Biochemist: The target is an OmpA-OmpF porin of the OOP family from Marinagarivorans, possibly just one domain of it.

Target sequence: MNYVSINGERYEKRLLDLATTYTTGRGEGELSKKEVLSLITCAKDGMSVTEPELKTLYFIRQNFNFSRAAIELFDAQMLTL

Starting antibody Fv, numbered sequentially along each chain: VH: EVQLVESGGGLVQPKGSLKLSCAASGFYMGFIVMNWVRQAPGKGLEWVARINGEFMNYVTYYADSVKDRFTISRDDSQSMLYLQMNNLKTEDTAMYYCVRNGFRYWGQGTSVTVSS VL: DIQMTQSPASLSASVGETVTITCRASGNIDGYLAWFQQKQGKSPQLLVYNANTLADGVPSRFSGSGSGTQYSLKINSLQPEDFGSYYCQHSYSLPLTFGGGTKLEIK

The two are predicted to dock like this:
């Protein structure tokens, strides 16, 4: 299954799975700068970011914890997509 | 804004049961690790239980002091976290806090008193 | 299980002083250490995580340090609002454990 439905909206499962995996370990449960790069790389998949992937990245930005450096990188990367 | 609101505390006799609830708002809870932490009157903090999110199969973990007596659970469609407490002991008397992963967001707590 | 030994248990200090609170872990926690402040009758609030990273909104007079098994929280130039209880916590492995706490009182 490629998508997850949340409140009637569809999101990319693999991106949510990565974000969940990155934040379910030891420590503070936040996405690091390196993990943000991994998420963005996964979304690109060697091609342009699709609308569902972009929507999912915004969902992750709003609902998961990020380090300050990771937020800065994430927001900068989103401008190029 | 992220909010966590606990409820269901009260007075209960030893060997009794109580179910605590935590209503979460301001985020989608389904992928987020959630915890219960307690604090006995005049004492320090003690981690009680943890439950993983959906993609980590909702695996649960417990402190030894509560293992086999307490059950953490969640209903992500209702944004609710629960703690079922059975066979209560006087040493379970505490303020119980609902805590989101990262430990940045804590509820106000709900008070449980176990006394004859 | 990793136990956290926090010292001192209580501390009296004046506004403007600098204080240091320490935590020792019974095993390596590799910097997965947080510090919390709790004011009387309130929920704990995160101050520092990952040993030395300030949480958002925490004044720069707070700082954390340490590695391995030895960690410290330093509070420079104490303010009236800094009095209360402080706890360390590791998140290296389960069970998560807290230090016994430090009550910081006005002298």
């Amino acid at each position: 299954m490629n998508y997850v439905s949340i409140n009637g909206e569809r999101y990319e499962k693999r991106l949510l799975d990565l974000a969940t995996t990155y934040t379910t370990g030891r420590g503070e449960g936040e996405l690091s700068k390196k993990e943000v790069l991994s998420l963005i790389t996964c979304a690109k998949d060697g091609m342009s970011v699709t609308e569902p992937e972009l929507k999912t990245l915004y969902f992750i930005r709003q609902n998961f914890n990020f380090s300050r450096a990771a937020i800065e990188l994430f927001d900068a990367q989103m401008l190029t997509l | 804004e992220v909010q966590l609101v606990e409820s269901g505390g009260g007075l209960v006799q030893p060997k009794g049961s109580l179910k605590l609830s935590c209503a979460a708002s301001g985020f989608y809870m389904g992928f987020i690790v959630m915890n219960w932490v307690r604090q006995a009157p005049g004492k320090g903090l003690e981690w009680v239980a943890r439950i993983n999110g959906e993609f980590m199969n909702y695996v649960t973990y417990y402190a030894d002091s509560v293992k086999d007596r307490f059950t953490i659970s969640r209903d992500d469609s209702q944004s609710m976290l629960y703690l079922q407490m059975n066979n209560l002991k006087t040493e379970d008397t505490a303020m119980y806090y609902c805590v989101r992963n990262g430990f940045r967001y804590w509820g106000q707590g709900t008070s449980v008193t176990v006394s004859s | 299980d990793i136990q956290m030994t926090q010292s001192p248990a209580s501390l009296s200090a004046s506004v403007g002083e600098t204080v240091t609170i320490t935590c020792r872990a019974s095993g390596n926690i590799d910097g997965y250490l947080a510090w919390f402040q709790q004011k009387q009758g309130k929920s704990p609030q995160l101050l520092v995580y990952n040993a030395n990273t300030l949480a958002d909104g925490v004044p720069s007079r707070f700082s954390g340090s340490g590695s391995g098994t030895q960690y410290s929280l330093k509070i420079n130039s104490l303010q009236p609002e800094d009095f209360g209880s402080y706890y360390c916590q590791h998140s290296y492995s389960l069970p998560l454990t807290f230090g016994g706490g430090t009550k910081l009182e006005i002298k």

Structural biologist: The complexes are computer models, and every binding outcome is predicted from them rather than measured.

Biochemist: How should heavy F31→W/light Y32→D be ranked against the starting design?

Structural biologist: Far below it in predicted binding. Heavy F31, in CDR-H1, sits in a hydrophobic patch of target I6, L16, F59 and F64, while light Y32, in CDR-L1, lies against target R26 and G27. The variant cannot be placed reliably. Tryptophan may crowd the patch and aspartate gives up an aromatic surface, but their effects cannot be separated here.

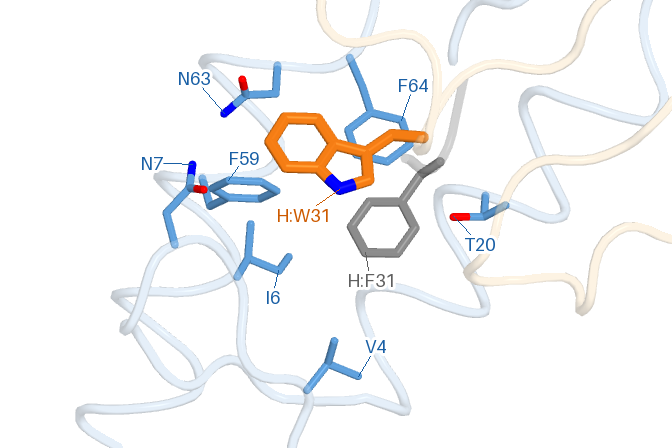
Heavy F31→W near target I6, F59 and F64, with the old side chain gray, the new one orange and target residues blue. Throughout, dashed lines are the polar contacts of just the one model drawn; only those that persist from model to model count as bonds in the text.

Biochemist: With light Y92→D, is binding tightened or loosened?

Structural biologist: Tightened, by the look of the model. In CDR-L3, the tyrosine rests against target R26. Aspartate keeps the backbone hydrogen bond to that arginine and forms a salt bridge with it, as light D30 now does too. The charge pairing seems to outweigh a lost hydrogen bond between heavy R50 and target T24. This becomes the running best.

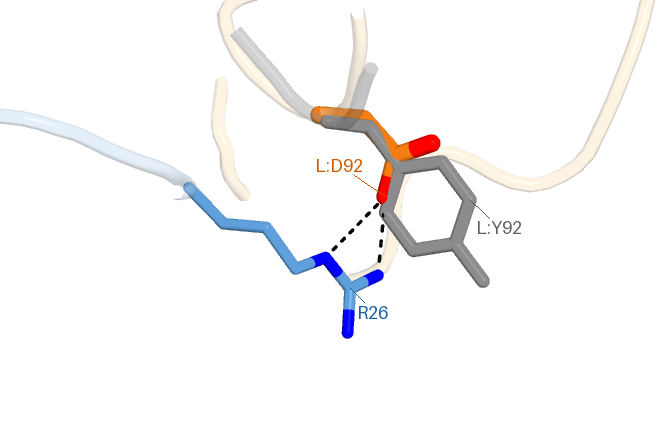
Light Y92→D beside target R26.

Biochemist: True or false: compared with the running best, heavy F27→Q/F55→L changes binding very little.

Structural biologist: False; predicted binding improves. In CDR-H1, heavy F27 only grazes target N63, whereas glutamine lies against it and hydrogen-bonds to the backbone of target Q62. In CDR-H2, leucine retains the phenylalanine's contacts with target L16, D17 and T20 but gives up V4 and K13. Heavy F31 picks up target V4, and heavy M56 loses target T21. Either substitution could supply the gain, and both are carried forward.

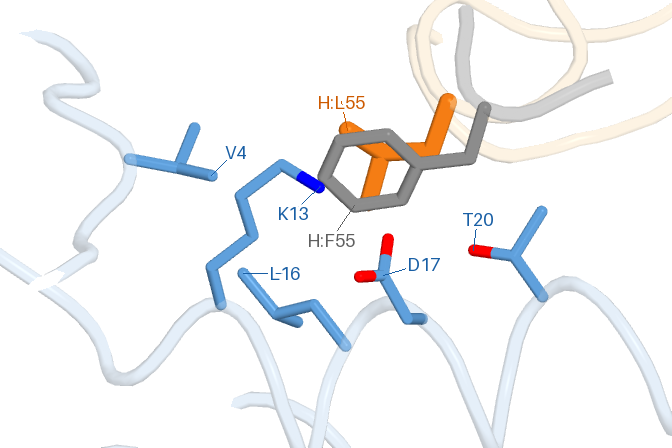
Heavy F55→L with target V4, K13, L16, D17 and T20.

Biochemist: Where does heavy F31→Y/light S91→D rank against the running best?

Structural biologist: Far below, as predicted. Tyrosine keeps most of the hydrophobic patch but loses target V4. In CDR-L3, aspartate still bonds to target G27 and now touches R26, but loses the serine's hydrogen bond to target E28. Heavy R100 also releases the backbone of target N63. A hydroxyl in a greasy site could be costly, as could an acid near a glutamate.

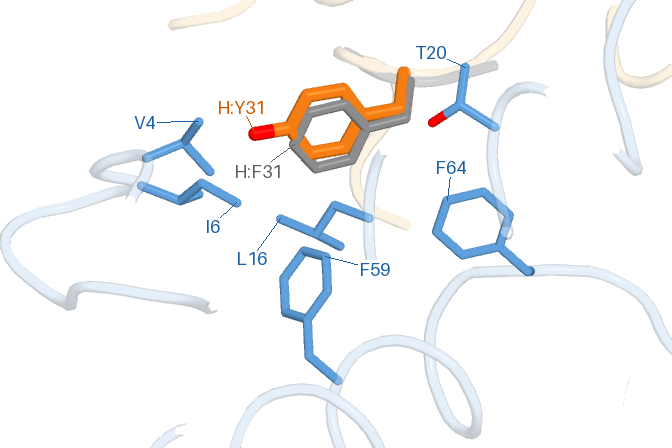
Heavy F31→Y among target V4, I6, L16, F59 and F64.

Biochemist: Does heavy Y28→I/R50→L tighten or loosen binding?

Structural biologist: It is expected to loosen it greatly. In the running best, heavy Y28 of CDR-H1 covers target I6 and F59, and heavy R50 of CDR-H2 again hydrogen-bonds to the backbone of target T24. The variant has no dependable pose. Isoleucine lacks the ring and leucine's side chain cannot make that bond, so either might be responsible.

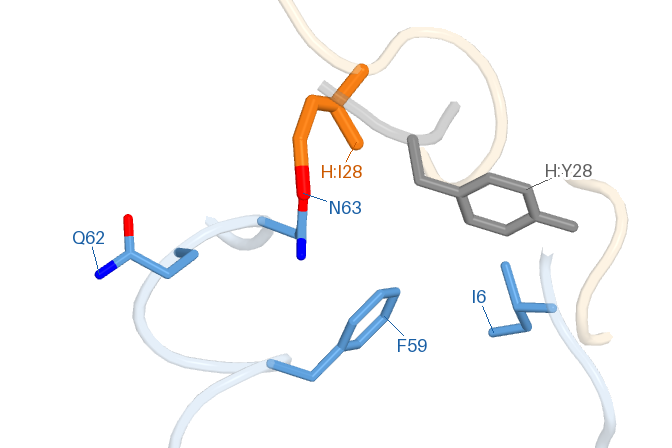
Heavy Y28→I near target I6, F59 and N63.

Biochemist: True or false: heavy F31→W on its own makes little difference.

Structural biologist: False; predicted binding deteriorates sharply. Phenylalanine nestles among target V4, I6, L16, F59 and F64, and tryptophan leaves no trustworthy placement. This substitution alone is enough to do the damage, probably because the larger ring fits the patch poorly.

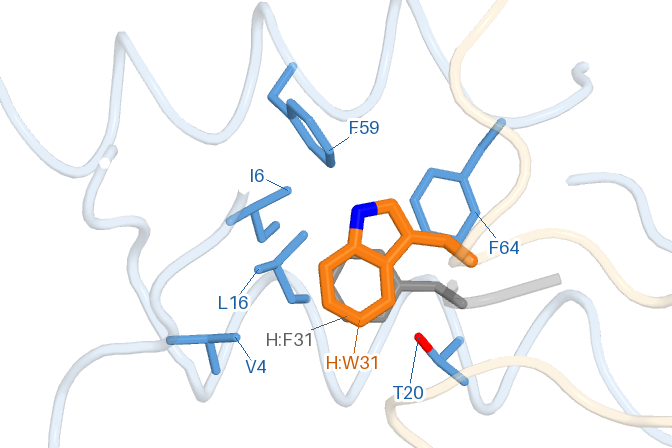
Heavy F31→W among target V4, I6, L16, F59 and F64.

Biochemist: How should heavy R50→G be ranked?

Structural biologist: Far below the running best in the prediction. The hydrogen bond to target T24 disappears and the antibody adopts a different pose, with the glycine just brushing target L79. I infer that the arginine helps set the binding orientation.

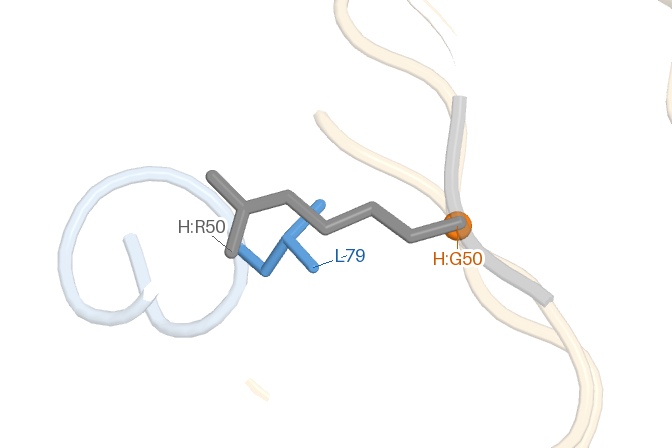
Heavy R50→G near target L79, with the old binder laid onto the new pose.

Biochemist: With heavy Q27→L, is binding tighter or looser?

Structural biologist: Much looser, according to the model. Leucine cannot hydrogen-bond to the backbone of target Q62 and only skims N63, like the original phenylalanine. Light S91 also loses its bond to target E28. This position appears to favor a polar side chain that can reach the target backbone.

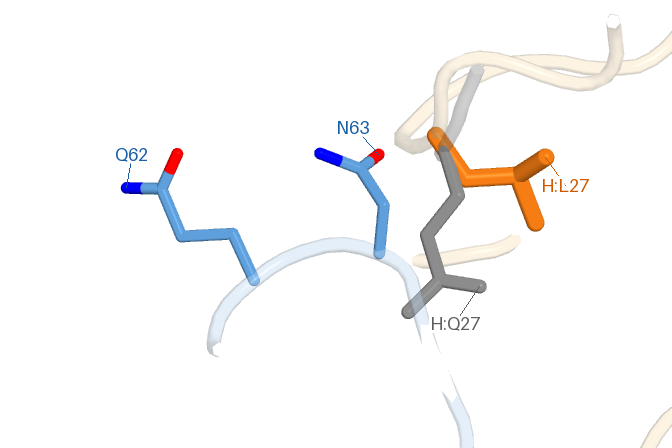
Heavy Q27→L beside target Q62 and N63.

Biochemist: True or false: heavy R50→L/R104→K leaves binding about the same.

Structural biologist: False; computed binding falls a long way, and the pose is uncertain. Heavy R104, in CDR-H3, forms a salt bridge with target E30 and touches N65 in the running best. Lysine keeps the charge, so I suspect the loss of heavy R50, given the glycine result, though lysine is not cleared.

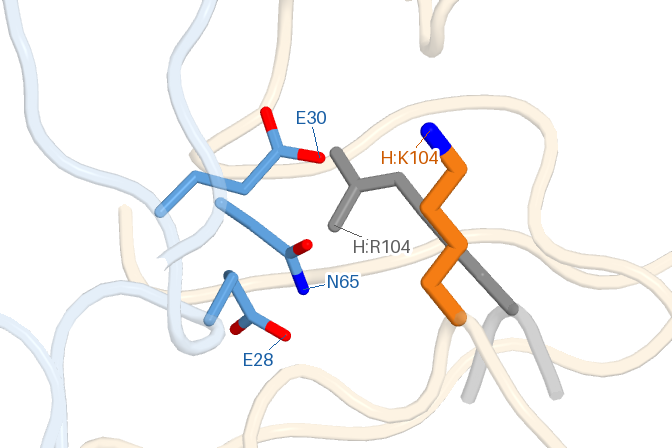
Heavy R104→K near target E28, E30 and N65.

Biochemist: Where would light Y32→Q rank?

Structural biologist: Below the running best in predicted binding. Glutamine still touches target R26 and adds a hydrogen bond to the backbone of G27, but loses the ring's snug contact with that glycine. The bond from light S91 to target E28 goes too. A flat aromatic face seems to suit this loop better.

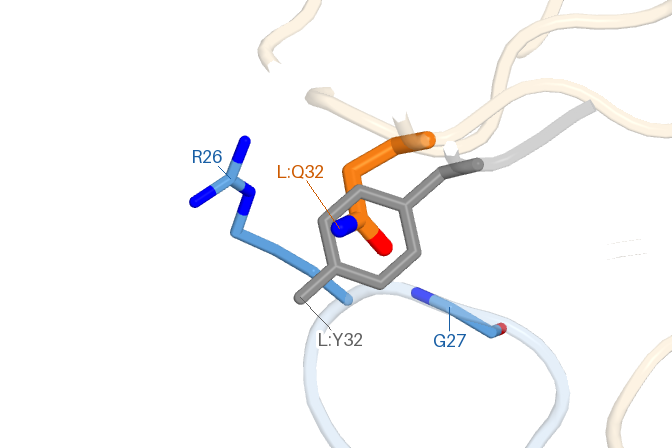
Light Y32→Q beside target R26 and G27.

Biochemist: Is binding tightened or loosened by heavy L55→A/R100→A?

Structural biologist: Loosened considerably, the model suggests. Alanine at heavy 55 keeps target D17 and T20 but no longer reaches L16. At heavy 100, in CDR-H3, the hydrogen bond to the backbone of target N63 vanishes and no lasting contact replaces it. Heavy Q27, Y28 and F31 also lose contacts with target Q62, N63 and V4 respectively, so one or both long side chains may help seat CDR-H1.

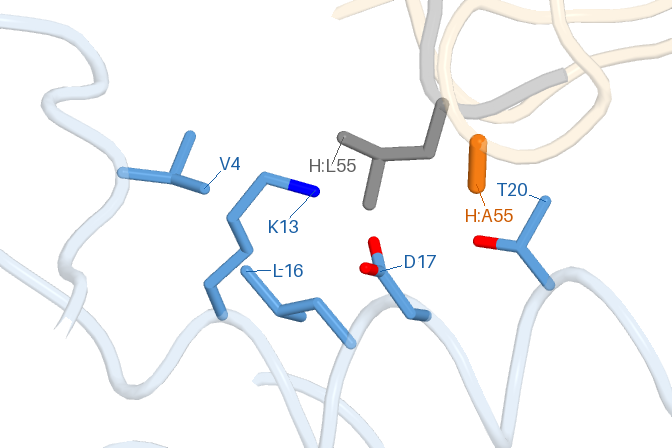
Heavy L55→A with target L16, D17 and T20.

Biochemist: True or false: heavy F31→S/G102→T has little effect.

Structural biologist: False; predicted binding is much worse, with no credible pose. Serine is too small and polar to fill the hydrophobic patch. Heavy G102, in CDR-H3, makes a backbone-to-backbone hydrogen bond with target E28, which a branched threonine might disturb. Both explanations are plausible.

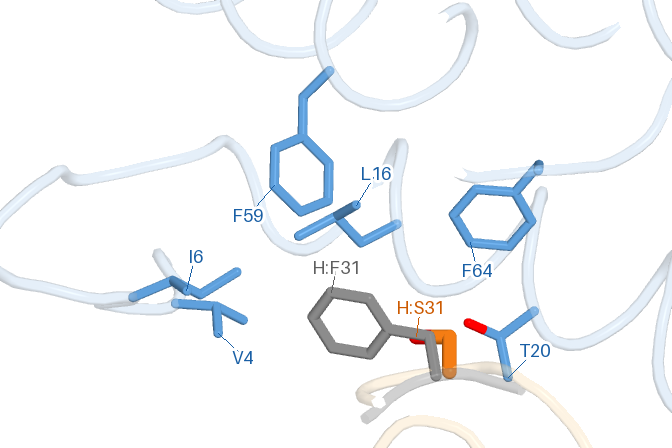
Heavy F31→S near target I6, L16, F59 and F64, with the variant laid onto the earlier design's pose.

Biochemist: How does heavy L55→H/light S91→N rank?

Structural biologist: Far below the running best, by prediction. Histidine touches only target T20, abandoning L16 and D17. Asparagine holds on to target G27 but drops the bond to E28. Heavy F103 gains a backbone bond to target E28, yet heavy F31, I32 and V33 lose target V4, F64 and T24 respectively. The thinner hydrophobic contact may matter, though neither substitution is isolated.

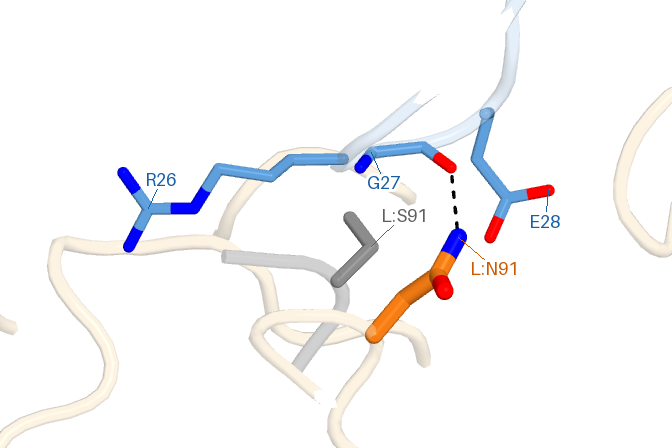
Light S91→N with target R26, G27 and E28.

Biochemist: With heavy Y28→L/L55→M, does binding tighten or loosen?

Structural biologist: It loosens greatly in the prediction, and the complex is too uncertain to read contacts from. As with isoleucine earlier, heavy 28 loses the ring that covers target I6 and F59. That recurrence suggests an aromatic preference, but methionine could also sit poorly against target L16 and T20.

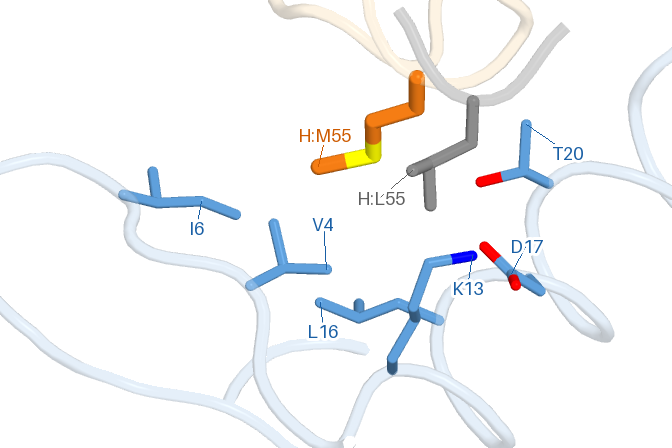
Heavy L55→M near target L16, D17 and T20.

Biochemist: True or false: heavy Y28→F/G102→S hardly alters binding.

Structural biologist: False; modelled binding deteriorates. Phenylalanine preserves the contacts with target I6 and F59 and the backbone bond to N63, and now leans on N63 too. Serine keeps the backbone bond to target E28 and adds a hydrogen bond to N65. These contacts do not explain the decline.

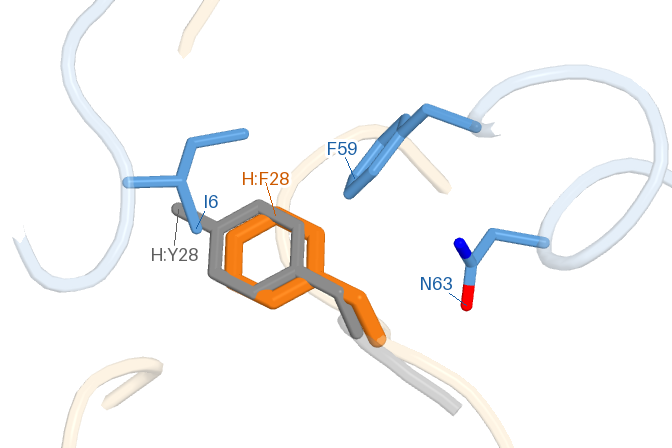
Heavy Y28→F with target I6, F59 and N63.

Biochemist: How should heavy F103→N/light S91→Q be ranked against the running best?

Structural biologist: Above it in predicted binding. In CDR-H3, heavy F103 has no persistent target contact, and asparagine only brushes target E28 and N65. Glutamine at light 91 keeps the backbone pairing with target G27, though not the serine's additional bond there. Unlike aspartate or asparagine at that position, it retains the hydrogen bond to target E28, and it also lies against that residue, as does light L46 now. Heavy R104 loses its salt bridge to target E30, and light D92 its backbone bond to target R26. A closer fit around target E28 may explain the gain, which belongs to the pair. Both are kept.

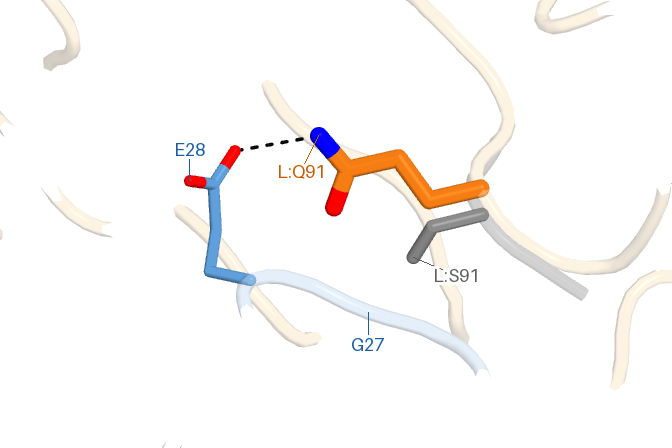
Light S91→Q beside target G27 and E28.

Biochemist: Which design is best overall?

Structural biologist: That one, carrying heavy F27→Q/F55→L/F103→N and light S91→Q/Y92→D. It is predicted to bind far better than the start, with a confidently modelled interface.

Final sequence: VH: EVQLVESGGGLVQPKGSLKLSCAASGQYMGFIVMNWVRQAPGKGLEWVARINGELMNYVTYYADSVKDRFTISRDDSQSMLYLQMNNLKTEDTAMYYCVRNGNRYWGQGTSVTVSS VL: DIQMTQSPASLSASVGETVTITCRASGNIDGYLAWFQQKQGKSPQLLVYNANTLADGVPSRFSGSGSGTQYSLKINSLQPEDFGSYYCQHQDSLPLTFGGGTKLEIK

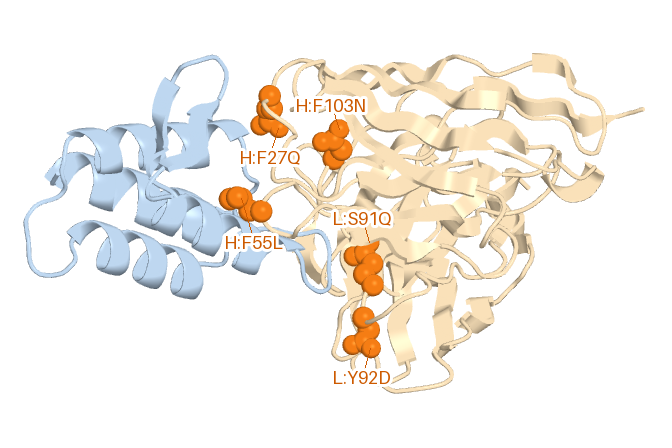
The whole final complex, with the target pale blue, the binder pale orange and side chains that differ from the start as orange spheres.

Biochemist: What does this target want from a binder?

Structural biologist: The predictions favor hydrophobic cover for the patch around target I6, L16, F59 and F64: phenylalanine at heavy 31, flanked by tyrosine at heavy 28 and leucine at heavy 55. They favor hydrogen-bond donors for the target backbone, with heavy Q27 reaching Q62, heavy R50 reaching T24 and heavy R100 reaching N63.

Along the target's R26–E28 loop, they favor acids at light 30 and 92 for the arginine and an aromatic ring at light 32. Glutamine at light 91, introduced with asparagine at heavy 103, and glycine at heavy 102 engage target E28.

The clearest things to avoid are tryptophan at heavy 31, glycine at heavy 50, leucine at heavy 27 and glutamine at light 32. Other replacements at heavy 28, 31, 50, 100 and 102 look risky, though that evidence comes only from paired substitutions.